Single and paired substitutions in a minibinder against a PTS EIIA type-2 domain

The target was a PTS EIIA type-2 domain-containing protein from an Elusimicrobiota bacterium, and the sequence used may represent one domain of it.

Target sequence: MLPFFPDKKDPPPPALGTPENLSAKVPGLVRPKKVRISKILSEDLVIRAPEGVGKNELIELLVNRLCESKGLKDPRLFLAKVLEREQGISTTLDTGLSLPHARTDSIKNIVAALALAPKGIVDPKQSDLTIKLMFLFFSSNRSEMLPLHLQLLRGVSSLFQPSLIEQLSAASNPAAALEIIRKVEAQ

Starting binder, 63 residues: MREELDEIMDELEDIFLRTPDDFGEETYKKLEEILEAAYIFVGSKDGDPLRPLFEEIRKLMSQ

The two are predicted to dock like this:
């Protein structure tokens, strides 16, 4: 694991397990089971992918927009972290969902952006998979935030099934798309 | 079945949060990616195809 991720001065992980690493009582393990996805998105962070854009170009577009919207000062750092993660185990699903993400010291709360790509973007590493929706997010590195990070991954993959992706592709503007998400989450 | 998968996922979170003295940072990055993949897969589908991988992870972490 990357060291447990306080967002300030990260100590190196202990070479030995320590009492604070005994996870049965880690704070955050009692955190809510669901992250409200419509609550972490805003209208300016829901876009349509430009025609002809590739996967990594869209990731960069979303990172830049997210950093501008949230006042994050170093978009190159965020881009490097998510592209590094993209070299690992794939986060593109056969449902049309792409989930580029990373954990970073630079934020305290989850930040996210969403792009709709109704014409589809081929995943260059998996040529049989087509991206119809990209949900890009960053989580804090702090150890108590790991359960929330994992529950967001589960929640996003559960929410953005093909039927919802199709509904969102038909939405006339970002506010309408966000309202559709909010309504489906409330069900 | 879903209750059994939730218990396995809770156990893997617990194991991941512990810091064994012999694991390198690269190994932990790979384990985190596997854990993330499990949560993504369970969210989108039944997690049964991942069960053998989870069992192998448990064996490695208990050494």
């Amino acid at each position: 694991m990357l060291p447990f991720f306080p967002d300030k001065k990260d100590p190196p992980p202990p070479a030995l397990g320590t009492p604070e690493n005994l996870s049965a009582k880690v704070p955050g393990l009692v955190r809510p089971k669901k992250v409200r996805i419509s609550k972490i998105l805003s209208e300016d962070l829901v876009i349509r992918a430009p025609e002809g854009v590739g996967k990594n170009e869209l990731i960069e577009l979303l990172v830049n927009r997210l950093c501008e919207s949230k006042g994050l000062k170093d978009p190159r750092l965020f881009l490097a972290k998510v592209l590094e993660r993209e070299q690992g185990i794939s986060t593109t699903l056969d449902t049309g969902l792409s989930l580029p993400h990373a954990r970073t010291d630079s934020i305290k709360n989850i930040v996210a952006a969403l792009a709709l790509a109704p014409k589809g973007i081929v995943d260059p590493k998996q040529s049989d998979l087509t991206i119809k929706l990209m949900f890009l997010f960053f989580s804090s590195n702090r150890s108590e935030m790991l359960p929330l990070h994992l529950q967001l991954l589960r929640g996003v993959s559960s929410l953005f099934q093909p039927s919802l992706i199709e509904q969102l592709s038909a939405a006339s503007n970002p506010a309408a798309a966000l309202e559709i998400i909010r309504k489906v989450e409330a069900q | 079945m879903r209750e059994e998968l939730d218990e396995i996922m809770d156990e893997l979170e617990d194991i991941f949060l512990r810091t064994p003295d012999d694991f390198g940072e690269e190994t932990y990055k790979k384990l985190e990616e596997i854990l993330e993949a499990a949560y993504i897969f369970v969210g989108s589908k039944d997690g049964d195809p991942l069960r053998p991988l989870f069992e192998e992870i448990r064996k490695l972490m208990s050494q």

The site on the target combined a helical surface bearing Leu146, His149, Leu150, Leu153 and Arg154, the strand residues His101 and Arg103, and a loop containing Ile89 and Leu93 that followed Arg85. The starting binder met it mainly through helix 2, with further contacts from helix 1. All structures and all effects on binding reported here came from computation, not experiment. Each variant was built on, and compared with, the best design up to that point, termed the incumbent.

(1) A37M was predicted to leave the stability of the complex about the same. Ala37, in binder helix 2, lay against the target's Ile89, and methionine kept that contact while extending to Thr91. The binder shifted: its Glu33 formed a salt bridge with target Arg85, and its Leu17 exchanged target Val26 for Pro147. The longer nonpolar side chain thus fitted, without evident benefit in this background, and was not retained.

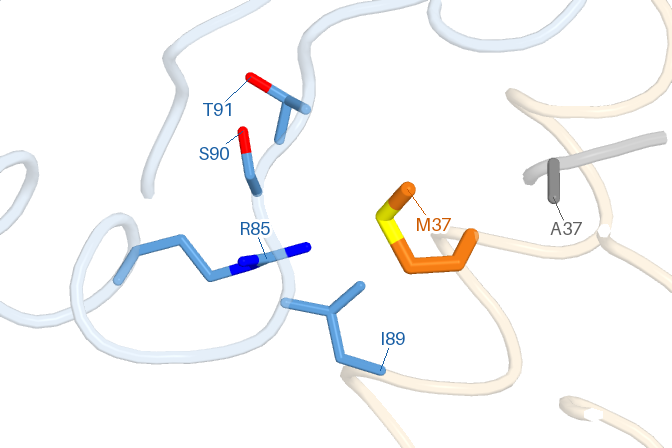
A37M beside target Arg85, Ile89, Ser90 and Thr91, with the old side chain in gray, the new one in orange and the target's residues in blue. Each close-up shows one of several predicted models, with close polar atoms joined by dashes; the description keeps to bonds found in a majority of the models.

(2) G43L was predicted to destabilize the complex. Gly43, at the end of binder helix 2, only grazed the target's Ser157, Ser158 and Gln161. With leucine, the binder took up a different orientation in which this residue met target Ser143 instead. The original arrangement probably left too little room for a branched side chain, and glycine was kept.

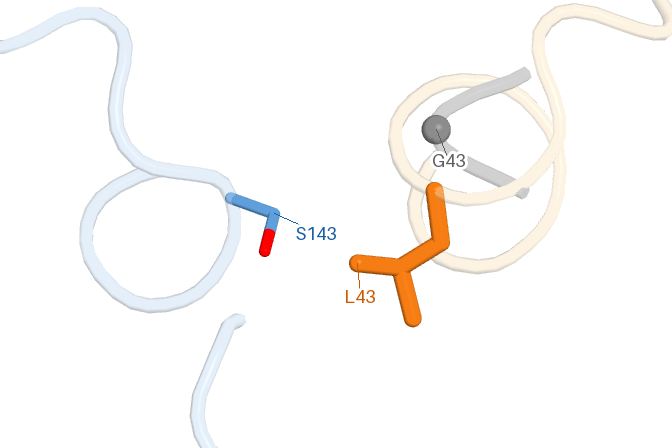
G43L with target Ser143, the old binder superimposed on the new pose.

(3) For D14E, no appreciable change in stability was predicted. Neither aspartate nor glutamate at this helix 1 position made a consistent contact with the target, although the binder moved somewhat and its Glu33 paired with target Arg85. Lengthening the side chain while keeping its charge appeared to matter little, and the incumbent stood.

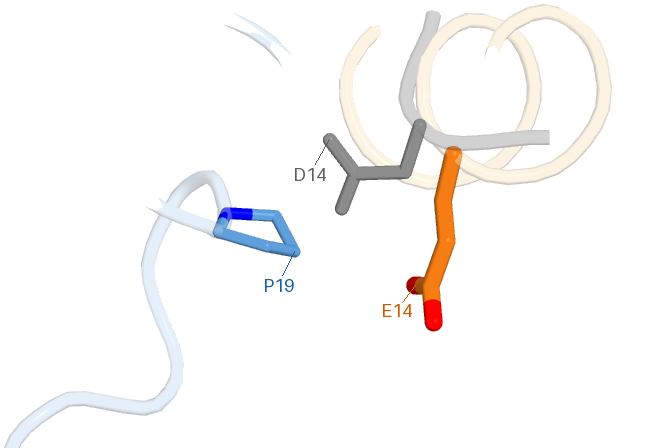
D14E near target Pro19, the old binder superimposed on the new pose.

(4) Y39M was predicted neither to stabilize nor to destabilize the complex. Tyr39, in binder helix 2, rested on the target's Leu150 and Arg154. Methionine covered the same residues and added a backbone hydrogen bond to target Ser157. In the shifted complex, binder Asp10 paired with target Arg154, and binder Leu17 moved from target Val26 to Pro147. This patch seemed to accept a flexible nonpolar chain as readily as an aromatic ring. Tyrosine remained in place.

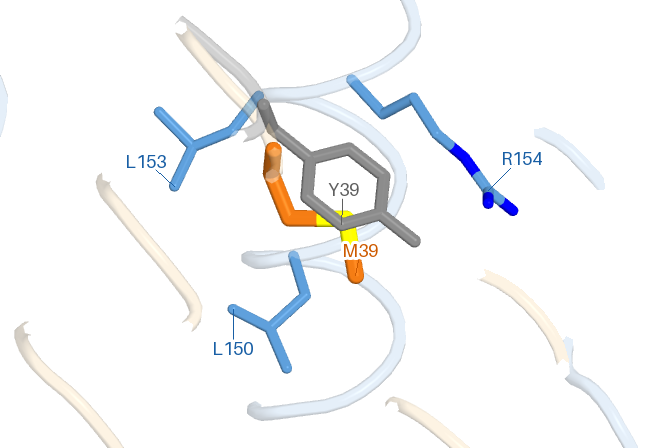
Y39M with target Leu150, Leu153 and Arg154, the old binder superimposed on the new pose.

(5) Together, D14E and E33F were predicted to destabilize the complex. In binder helix 1, Glu14 gained a salt bridge to target Arg31. In helix 2, Phe33 still lay against target Ile89 but could not make the hydrogen bond that Glu33 had formed with its backbone. The binder shifted, adding polar contacts between helix 1 and target Arg154, while binder Leu17, Leu35 and Glu36 lost their packing against target Val26, Leu150 and His149, respectively. Because D14E alone had been neutral, the loss of a polar group at position 33 was the likelier cause, although E33F was not tested alone. Both substitutions were discarded.

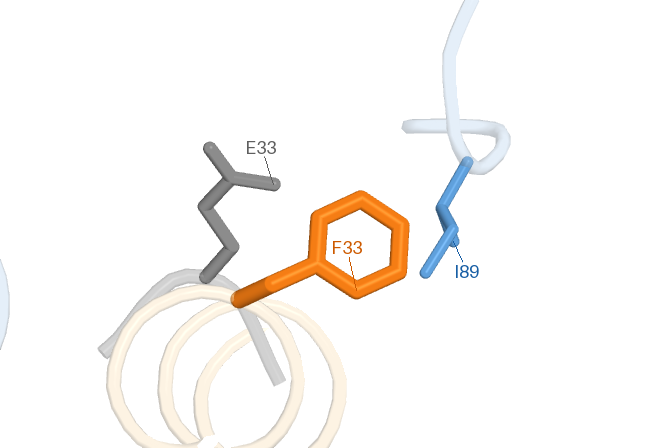
E33F against target Ile89, the old binder superimposed on the new pose.

(6) Destabilization was the predicted result of E36F. Glu36, in binder helix 2, formed a salt bridge with the target's Arg85, hydrogen-bonded to His101 and His149, and lay against both histidines and Leu153. With phenylalanine, no reliable binding arrangement was obtained, so new contacts could not be assigned. A bulky, uncharged ring presumably could not satisfy a polar pocket suited to a carboxylate. Glutamate was kept.

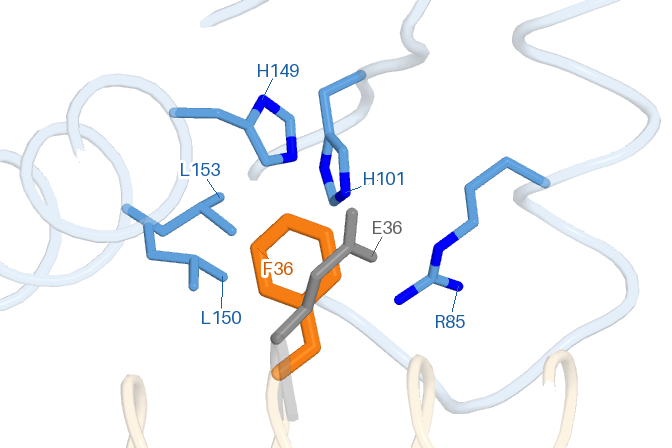
E36F with target Arg85, His101, His149, Leu150 and Leu153, the variant superimposed on the earlier design's pose.

(7) The pair T19E and Y28Q left the predicted stability essentially unchanged. Position 19 in binder helix 1 and position 28 in helix 2 lacked persistent target contacts both before and after substitution, which may explain the tolerance. The binder shifted, and its Glu36 lost its packing against target His101. Neither substitution was carried forward.

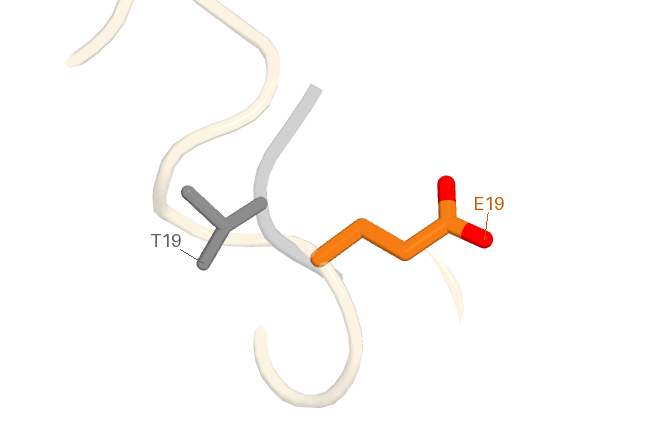
T19E, with the old binder superimposed on the new pose and no target residue close enough to be drawn.

(8) F16Y was predicted to have little effect on the complex. Phe16, in binder helix 1, sat against the target's Leu146, and the tyrosine ring did the same. The added hydroxyl found no steady partner, and a shift of the binder separated its Leu17 from target Val26. The shared aromatic ring was probably what mattered here, and the starting design remained the incumbent.

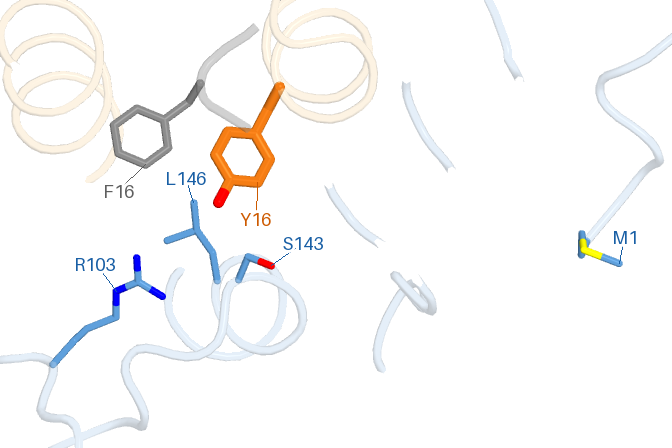
F16Y with target Met1, Arg103, Ser143 and Leu146.

(9) P20K combined with E33Q was predicted to stabilize the complex. Pro20, in the loop after binder helix 1, had no regular target contact, and lysine only brushed target Ser143. Gln33 preserved the packing and backbone hydrogen bond that glutamate had made with target Ile89, and also lay against Arg85. As the binder shifted, its Glu13 reached target Pro147 and its Asp14 paired with target Arg31, while its Val42 left target Arg154. Unlike phenylalanine, glutamine retained hydrogen-bonding capacity at position 33, but the gain could not be assigned to either substitution alone. This variant became the incumbent.

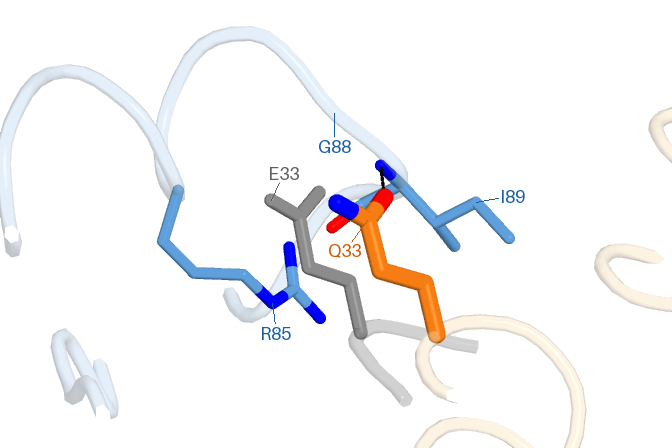
E33Q with target Arg85, Gly88 and Ile89, the old binder superimposed on the new pose.

(10) With E11R, the complex was predicted to be about as stable as before. Glu11, in binder helix 1, made only marginal contact with target Leu16, and arginine made no lasting contact. Elsewhere, binder Glu13 gained a salt bridge to target Arg31, and binder Phe41 lost contact with target Ser90. The charge reversal was probably tolerated because the position was peripheral. It was not adopted.

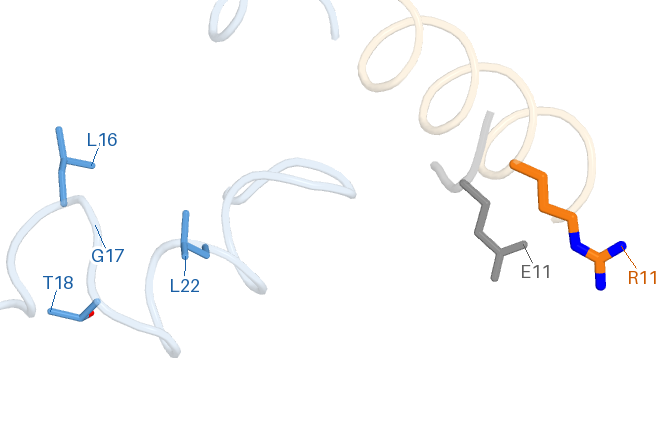
E11R near target Leu16, Gly17, Thr18 and Leu22.

(11) K45T was neutral with respect to predicted stability. In the incumbent, Lys45, in the loop after binder helix 2, lay along the target's Asp94 and Thr95 and made a backbone hydrogen bond to Asp94. Threonine kept that bond and gave up the packing, but its side chain hydrogen-bonded to Asp94, as did binder Ser44. Binder Glu13 again paired with target Arg31. The new polar contacts may simply have offset the lost packing, and lysine was kept.

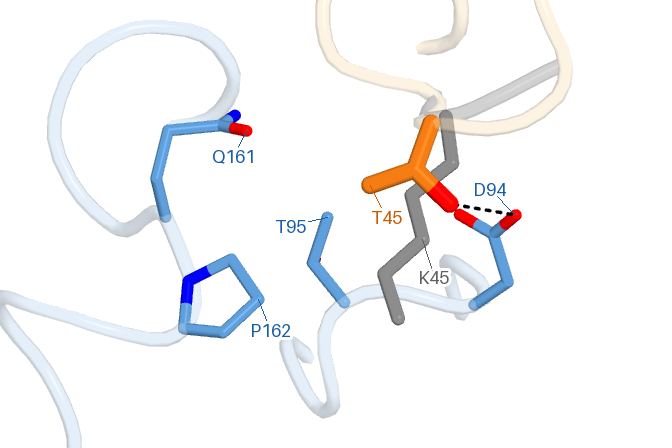
K45T with target Asp94, Thr95, Gln161 and Pro162.

(12) I40W was predicted to destabilize the complex severely. Ile40, in binder helix 2, occupied a largely hydrophobic pocket formed by the target's Thr91, Leu93, Leu99 and Leu153, with a backbone hydrogen bond to Ser157. The tryptophan variant could not be placed on the target with confidence. The indole was most likely too large for a pocket that accommodated isoleucine, and the incumbent was unchanged.

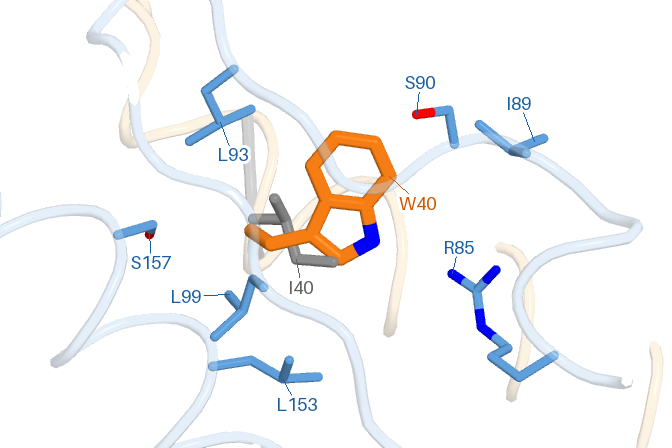
I40W with target Arg85, Ile89, Ser90, Leu93, Leu99, Leu153 and Ser157.

(13) A37M, now introduced alongside Lys20 and Gln33, was predicted to stabilize the complex. In this incumbent, Ala37 scarcely reached the target's Ile89, whereas methionine packed against it. The binder shifted, pairing its Glu13 with target Arg31 and returning its Val42 to target Arg154. Binder Ile34 and Phe41 lost contact with target Ile89 and Ser90, respectively, and binder Lys45 lost its backbone hydrogen bond to target Asp94. Methionine may have filled a gap that was absent in variant 1, where alanine already made good contact. The substitution was carried forward.

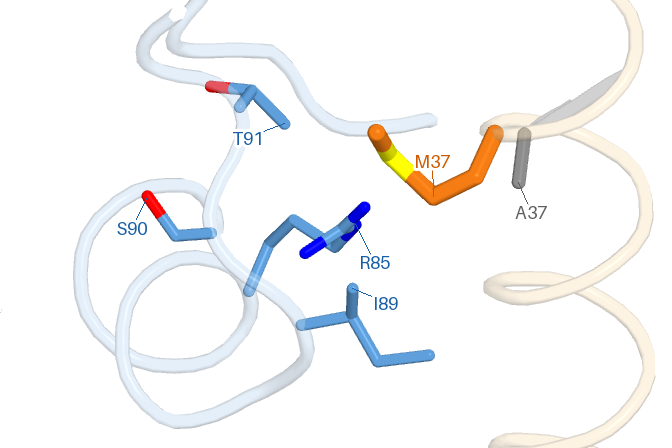
A37M with target Arg85, Ile89, Ser90 and Thr91.

(14) A more stable complex was predicted for D6E. Both aspartate and glutamate at this helix 1 position formed a salt bridge with the target's Arg154, so the local contact did not by itself explain the result. Elsewhere, binder Asp14 and Lys30 gained packing against target Val26 and Ile89, respectively, and binder Arg51 paired with target Asp128, while binder Ile40 lost its backbone hydrogen bond to target Ser157. The longer side chain may have maintained the salt bridge while letting the rest of the binder settle more closely. This variant replaced the incumbent.

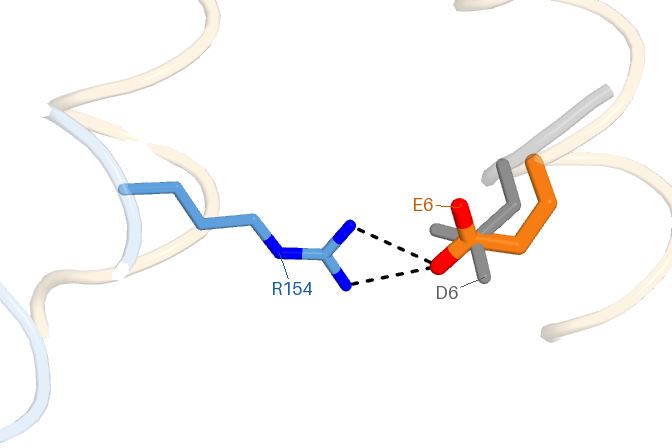
D6E with target Arg154.

(15) I8R with E11R was predicted to destabilize the complex greatly. Neither helix 1 position had a stable target contact before or after substitution, so direct contacts did not account for the result, yet the binder adopted a different orientation. E11R alone had been neutral in an earlier incumbent, which pointed to I8R or to the combination. One possibility was that arginine at position 8 disturbed the binder's own hydrophobic packing. Both substitutions were rejected.

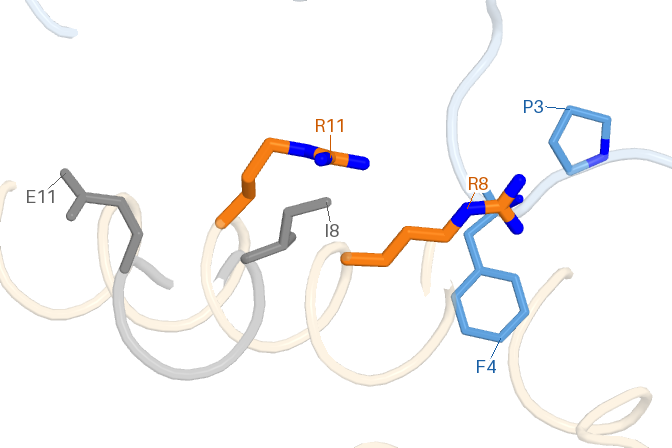
E11R and I8R near target Pro3 and Phe4, the old binder superimposed on the new pose.

The best design overall was variant 14, carrying D6E, P20K, E33Q and A37M. Its interface was modelled with confidence, and it was predicted to form a far more stable complex than the starting binder.

Final binder sequence: MREELEEIMDELEDIFLRTKDDFGEETYKKLEQILEMAYIFVGSKDGDPLRPLFEEIRKLMSQ

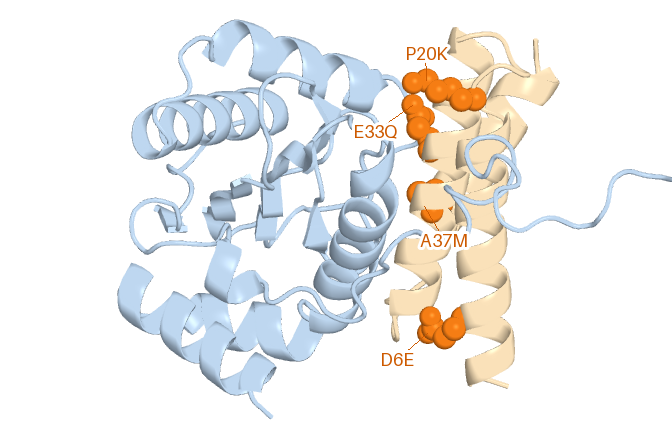
The whole final complex, with the target in pale blue, the binder in pale orange and the side chains that differ from the start as orange spheres.

Overall, the predictions favored an interface centered on binder helix 2, with a carboxylate at position 36 facing target Arg85, His101 and His149, and a moderately sized aliphatic residue at position 40 among target Leu93, Leu99 and Leu153. Against target Ile89, they favored a hydrogen-bonding side chain at binder position 33 and, once Lys20 and Gln33 were present, methionine at position 37. Binder position 39 accepted tyrosine or methionine over target Leu150, and position 16 accepted phenylalanine or tyrosine over target Leu146. Acidic residues in binder helix 1 complemented target Arg31 and Arg154, with glutamate preferred to aspartate at position 6. The predictions disfavored phenylalanine at position 36 and probably at 33, tryptophan at 40, leucine in place of Gly43, and paired arginines at 8 and 11.